# Reading the interface of a minibinder, mutation by mutation

The target is a conserved domain protein from Clostridia, and its sequence here may cover just one domain.

Target sequence: MMLLDLEKYLARLHCFIIPKASIIPIVTVSRQGEPHLIVVGQVKEIREDDTLVFGIYKMKTTQQNIQDNGKMQVVIATREGGPKGYRLIGTATIEEQQVLFKAEKAEELL

Starting minibinder, 88 residues: GSKPLSEAEKAQIAQEALEDFLKKNGIEYNLDKDKNVTYKNENGKEITVNITDMAFSLEVAAKALDGFDSKDKKLFKKRAKEALEDFQ

The site lies mostly on the target's strands, where nonpolar residues such as P25, V27, L37, V39, V75 and A77 are exposed. Nearby loops add I23, L109 and L110, along with the charged K58 and R79. The binder meets this surface mainly through its second helix, the end of its third helix and its tail.

All structures here are computed models, and the outcomes drawn from them are predictions rather than measurements. Each candidate is built from and compared with the parent, the best design so far.

## 1. What do E to L at position 85 and D to L at position 86 do?

The predicted effect is negative. In the parent, binder E85 grazes target K58, and binder D86 rests on target I38. Removing two acids near a lysine may cost a favorable attraction, but the candidate has no reliable pose, and neither mutation is tested alone.

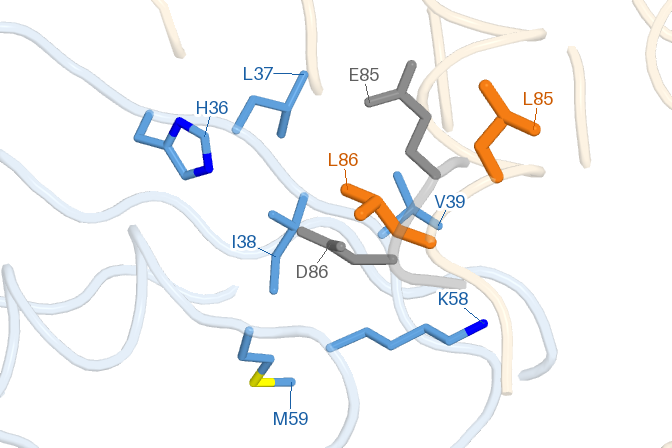
E to L at position 85 and D to L at position 86, with old side chains gray, new ones orange and target residues, including I38 and K58, blue. These views use one predicted model apiece and draw its polar contacts as dashes; the discussion ignores those that don't recur across predictions.

## 2. How does A to V at position 61 fare?

It is expected to reduce affinity. Binder A61, on the second helix, sits against target P25, L37 and V75. Valine suits such nonpolar neighbors chemically, yet the model cannot place this candidate with confidence. A branched side chain may simply need too much room.

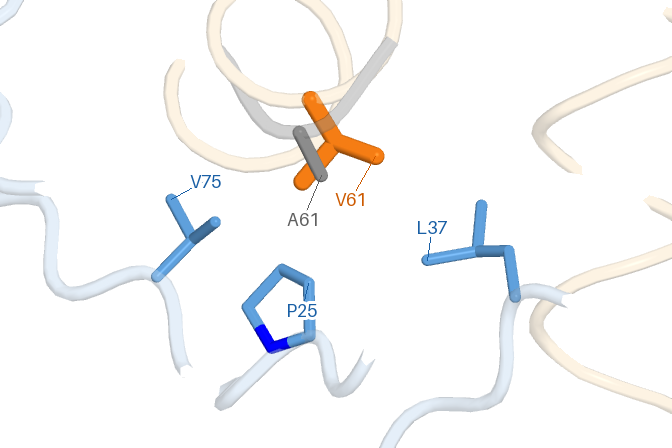
A to V at position 61, beside target P25, L37 and V75.

## 3. What follows from F to V at position 56?

By the model, the candidate is less likely to bind. Binder F56 reaches from the second helix across target A77, T78, R79, P83 and L110. Valine is probably too short to cover that patch, though no dependable pose confirms this.

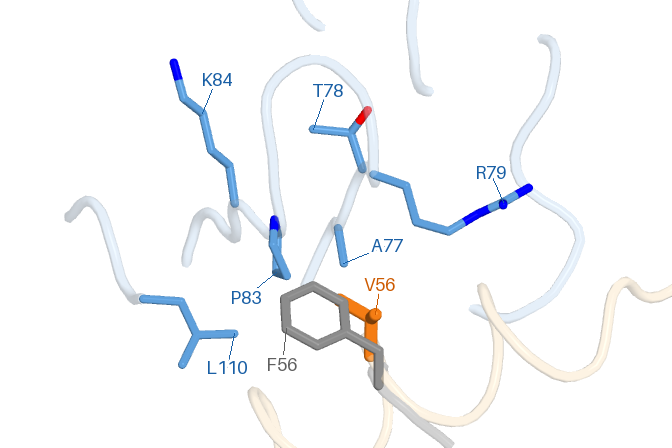
F to V at position 56, with target A77, T78, R79, P83 and L110.

## 4. What about N to W at position 50?

The predicted effect is negative. Binder N50, on the third strand, only brushes target R79. A bulky tryptophan might crowd this edge of the interface, but its placement is too uncertain to tell.

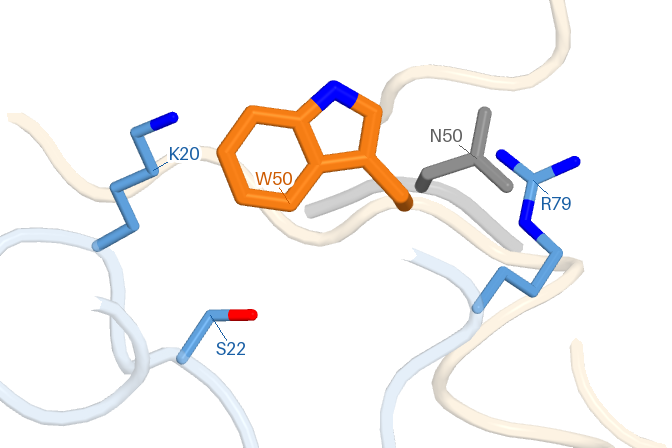
N to W at position 50, near target K20, S22 and R79.

## 5. How do F to W at position 56 and A to S at position 61 combine?

Together they are expected to reduce affinity. Tryptophan enlarges the ring that lies on target A77 and P83, while serine brings a hydroxyl toward nonpolar target P25, L37 and V75. Either could be responsible, and the candidate has no trustworthy pose.

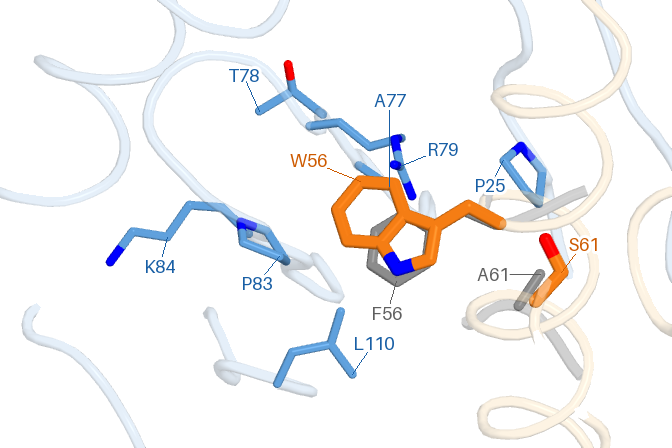
F to W at position 56 and A to S at position 61, with target P25, A77, R79 and P83.

## 6. What comes of N to Q at position 25 and N to D at position 50?

The model makes binding less likely. Binder N25, on the first helix, lightly touches target K58, as binder N50 does target R79. An aspartate near arginine could form a salt bridge, but no clear pose emerges, and these faint contacts do not explain the result.

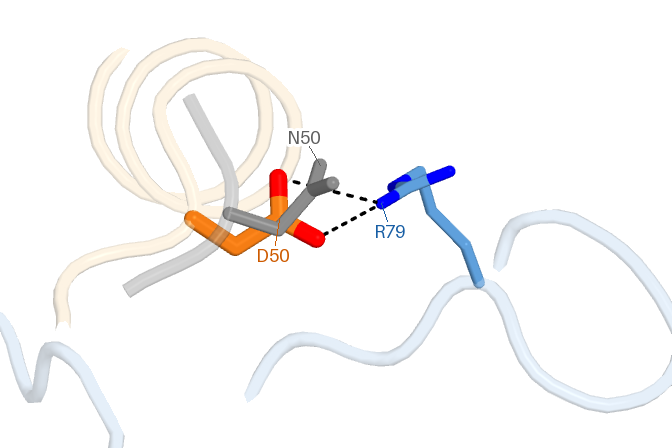
N to D at position 50, beside target R79.

## 7. What does T to I at position 48 do?

Predicted affinity is about the same, so the parent stays. Binder T48, on the third strand, skims target A21, whereas isoleucine finds no lasting contact. Hydrogen bonds from binder A83 to target V39 and from binder Q88 to target G55 disappear without evident cost.

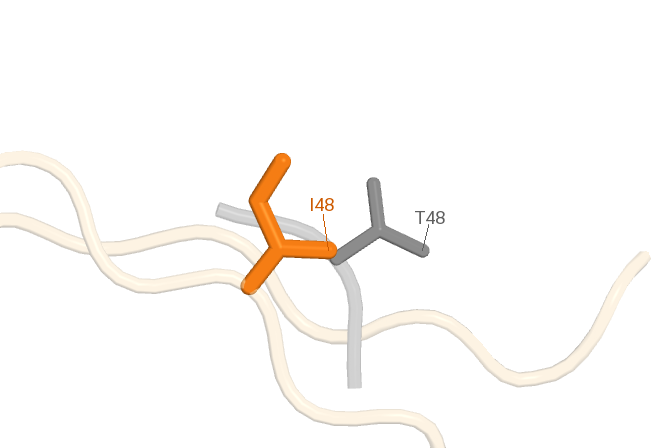
T to I at position 48, with no target residue close enough to draw.

## 8. How do T to V at position 52 and Q to A at position 88 fare?

The predicted effect is neutral, and neither is kept. On the second helix, valine sits more fully against target R79 than threonine does. In the tail, alanine gives up a hydrogen bond to the backbone of target G55 and touches target Y57 instead. Binder F56 also loses target L110, so gains and losses may cancel.

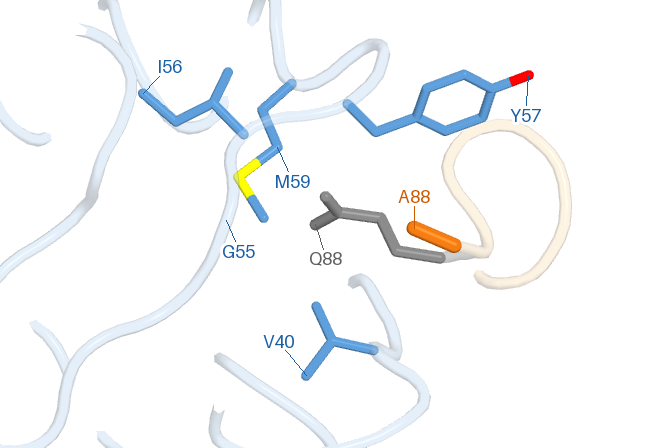
Q to A at position 88, near target V40, G55 and Y57.

## 9. What about S to A at position 57 with A to V at position 61?

The pair is expected to reduce affinity. In the parent, both positions face target P25 from the second helix; the candidate cannot be placed reliably. Valine at position 61 is already unfavorable alone in candidate 2, so this says little about the alanine.

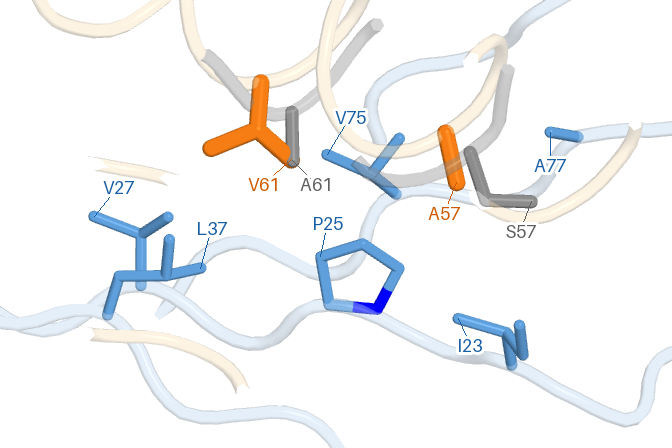
S to A at position 57 and A to V at position 61, with target I23, P25, L37 and V75.

## 10. What follows from A to G at position 61?

The predicted effect is strongly positive, and this candidate becomes the parent. Where alanine presses on target P25, L37 and V75, glycine only grazes them and target V27. Binder L65 also gains contact with target H36.

Glycine usually destabilizes a helix, but here losing a methyl group may let the helix settle more comfortably on the target's strands. A shortage of space would also fit the results with valine and serine.

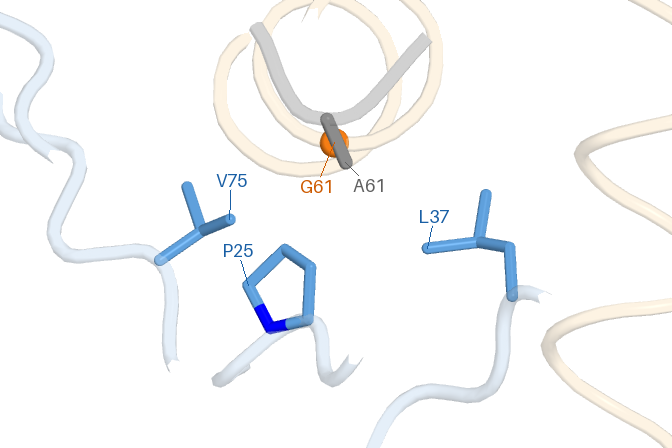
A to G at position 61, beside target P25, L37 and V75.

## 11. How does E to K at position 42 fare?

Expected affinity hardly changes, and the mutation is not kept. Binder E42, in a loop, has no stable target contact in the parent, while lysine lies against target Y57. An added contact need not improve a design.

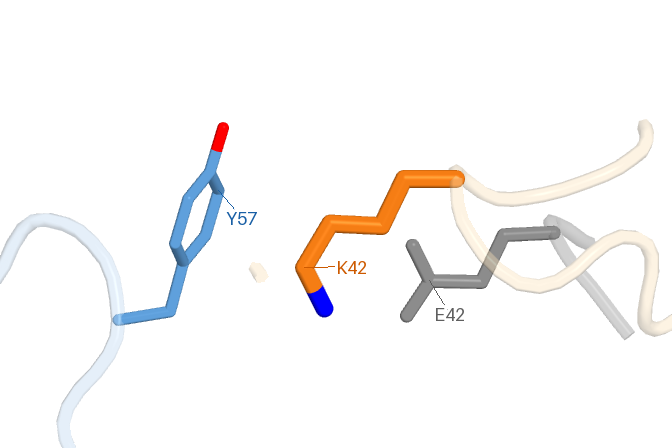
E to K at position 42, beside target Y57.

## 12. What do D to P at position 66 and R to L at position 79 do?

By the model, this candidate is less likely to bind. Proline, on the second helix, touches target P35 where aspartate has no steady partner. On the third helix, replacing the binder's own R79 removes a slight contact with target L37. Binder L65 also loses target H36. Proline may distort the helix, but the two mutations cannot be separated.

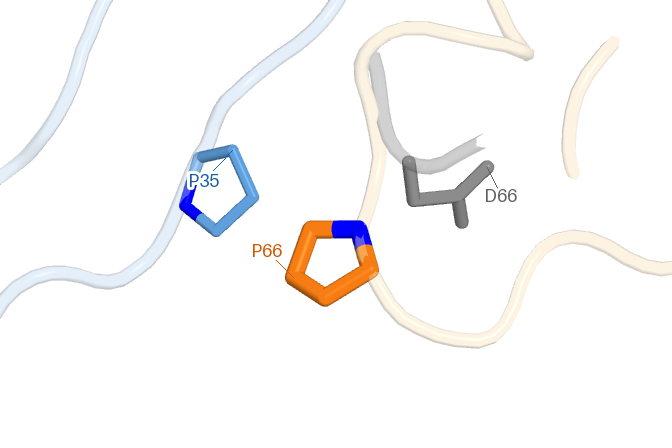
D to P at position 66, beside target P35.

## 13. What comes of N to W at position 25?

It is expected to reduce affinity sharply. In this parent, binder N25 hydrogen-bonds to target K58, whereas tryptophan makes no persistent contact. Binder V49, S57 and L65 lose target I23, P25 and H36, respectively, although binder F68 gains target P35. Such scattered changes suggest that the large ring shifts the binder as well as removing a polar link.

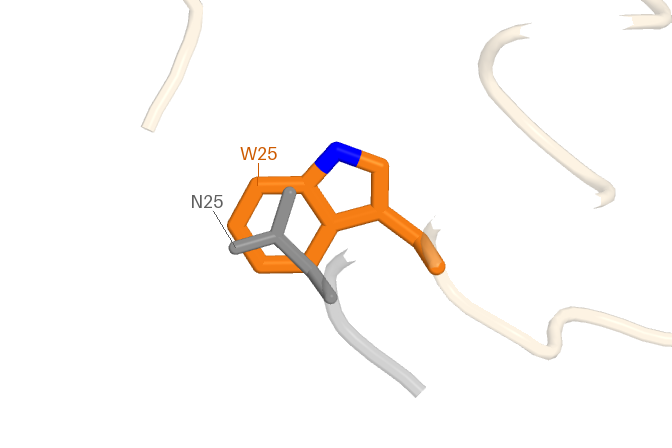
N to W at position 25, with the old binder laid onto the new pose and no target residue near enough to draw.

## 14. What does L to P at position 65 do?

The predicted effect is strongly negative. Binder L65 covers target P35, H36 and L37, while proline meets target V27, V29 and P35. Farther along the helix, binder F56 loses target T78 and K84, and binder V60 loses target A77, though binder D53 adds packing against target R79. Proline lacks the backbone hydrogen that helices use for bonding, and may change how the whole helix sits.

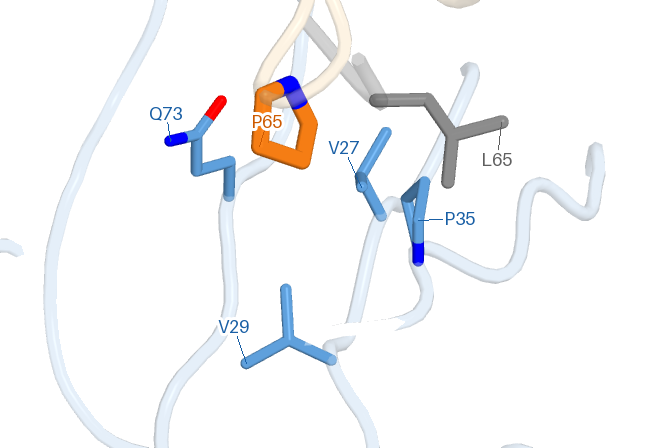
L to P at position 65, with the old binder laid onto the new pose near target V27, V29 and P35.

## 15. How does F to I at position 56 fare?

The model makes binding far less likely. The parent's ring spans target A77, T78, R79, P83, K84 and L110, and with isoleucine no convincing pose appears. As with valine, being nonpolar seems insufficient: the reach and flat face of phenylalanine probably matter.

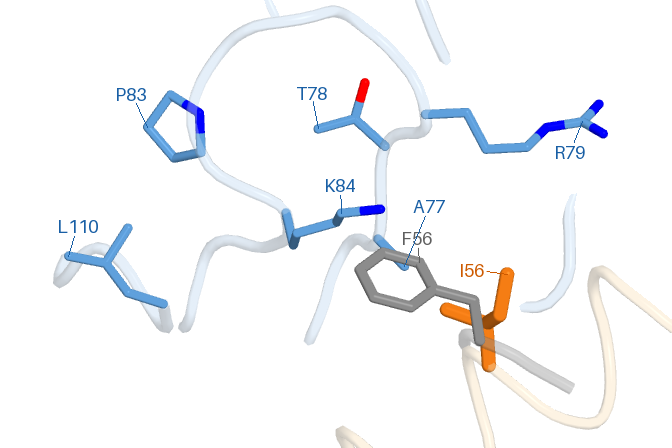
F to I at position 56, with target A77, R79, P83, K84 and L110.

## 16. How do S to A at position 57 and L to I at position 65 combine?

They are expected to enhance affinity, and both pass into the new parent. Alanine keeps serine's contacts with target I23 and P25. Isoleucine keeps target P35 but exchanges target H36 and L37 for V27. Elsewhere, binder V60 gains target L110, binder V49 and F56 lose target I23 and K84, respectively, and binder A83 loses its backbone hydrogen bond with target V39.

Alanine favors helices and suits nonpolar neighbors, while isoleucine may fit its patch better. Neither can be credited alone.

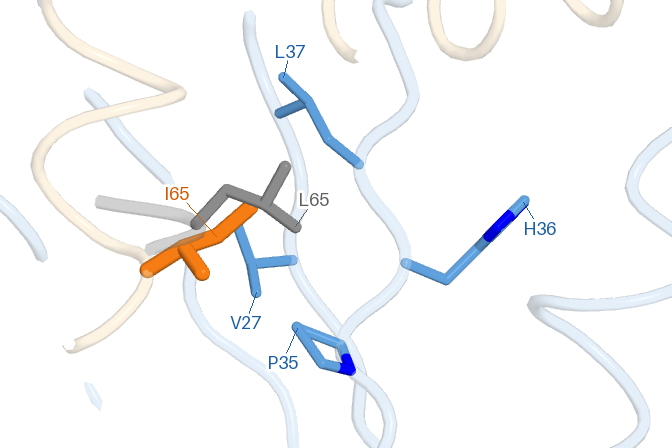
L to I at position 65, with target V27, P35, H36 and L37.

## 17. What about D to N at position 86?

The predicted effect is neutral, so the parent stands. Binder D86 touches target I38 and K58; asparagine retains only K58, while binder F87 gains target V40. The negative charge at this tail position appears dispensable.

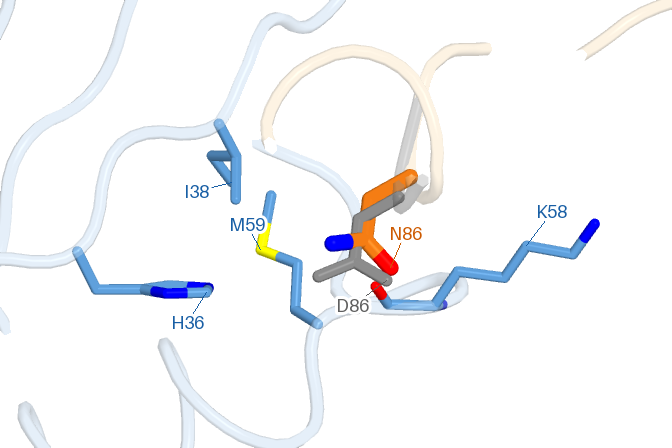
D to N at position 86, near target I38, K58 and M59.

## 18. What follows from N to D at position 41?

By the model, binding is about equally likely, and the mutation is left behind. Neither residue at this position on the binder's second strand holds a contact with the target, which fits the lack of change.

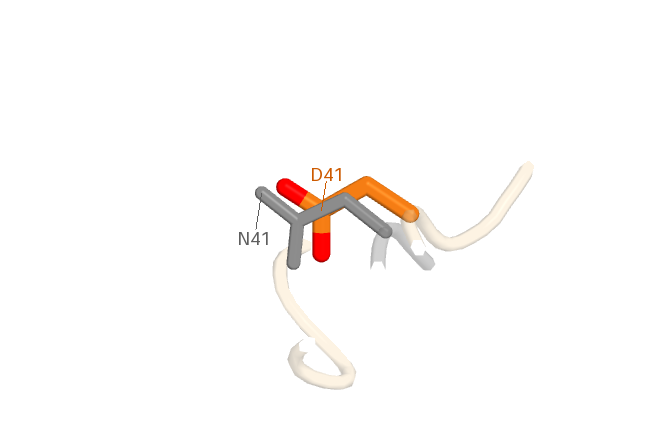
N to D at position 41, with no target residue within drawing range.

## 19. What does F to M at position 21 do?

It is expected to enhance affinity, and it is kept. Neither side chain, on the binder's first helix, makes steady contact with the target. Elsewhere, binder A64 gains target L109, binder F87 gains target V40, and binder A83 recovers its backbone hydrogen bond with target V39. Flexible methionine may adjust the binder's internal packing, but the contacts do not show a direct cause.

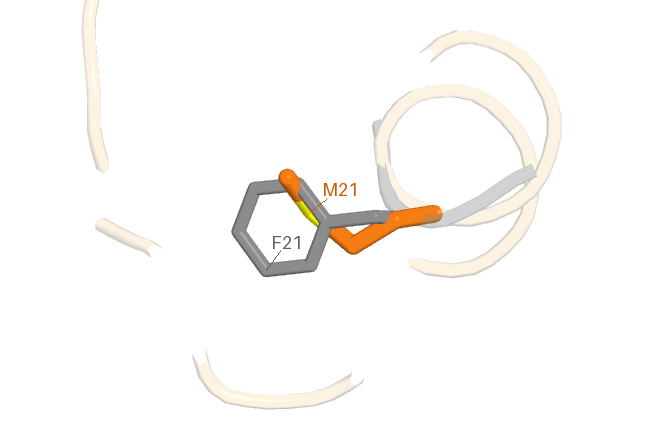
F to M at position 21, with no target residue close enough to show.

## The resulting design

Candidate 19 is the best overall and, by the model, far more likely to bind than the start. It carries F to M at position 21, S to A at position 57, A to G at position 61 and L to I at position 65.

Final sequence: GSKPLSEAEKAQIAQEALEDMLKKNGIEYNLDKDKNVTYKNENGKEITVNITDMAFALEVGAKAIDGFDSKDKKLFKKRAKEALEDFQ

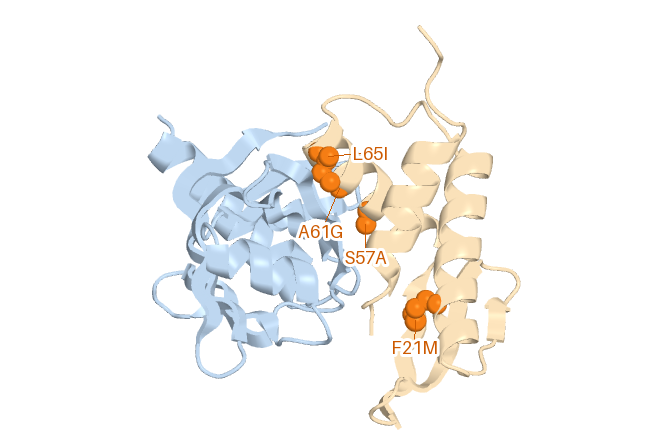
The final complex, with the target pale blue, the binder pale orange and side chains that differ from the start as orange spheres.

## What this target wants from a binder

The predictions favor a largely nonpolar helix lying close against the target's strands. Binder position 56 does best with phenylalanine, spread over the patch around target A77 and P83. Position 61, opposite target P25, L37 and V75, does best with glycine. Alanine at 57 and isoleucine at 65 are favored as a pair, and methionine at 21 seems to help indirectly.

Other contacts support the final model, though no candidate varies them. Binder M54 meets target I23, binder V60 meets target V75, A77 and L109, and binder D53 forms a salt bridge with target R79. Binder A83, L84 and F87 together cover target L37 through V40. Polar partners suit the area around target K58, which binder E42 and D86 contact in the final model.

The predictions argue against side chains larger than alanine at position 61, valine or isoleucine at 56, proline at 65, and tryptophan at 25 or 50. With less certainty, because the mutations come in pairs, they also disfavor tryptophan at 56, proline at 66 and leucines at 85 and 86. On this surface, they favor a close fit of shape over added nonpolar bulk.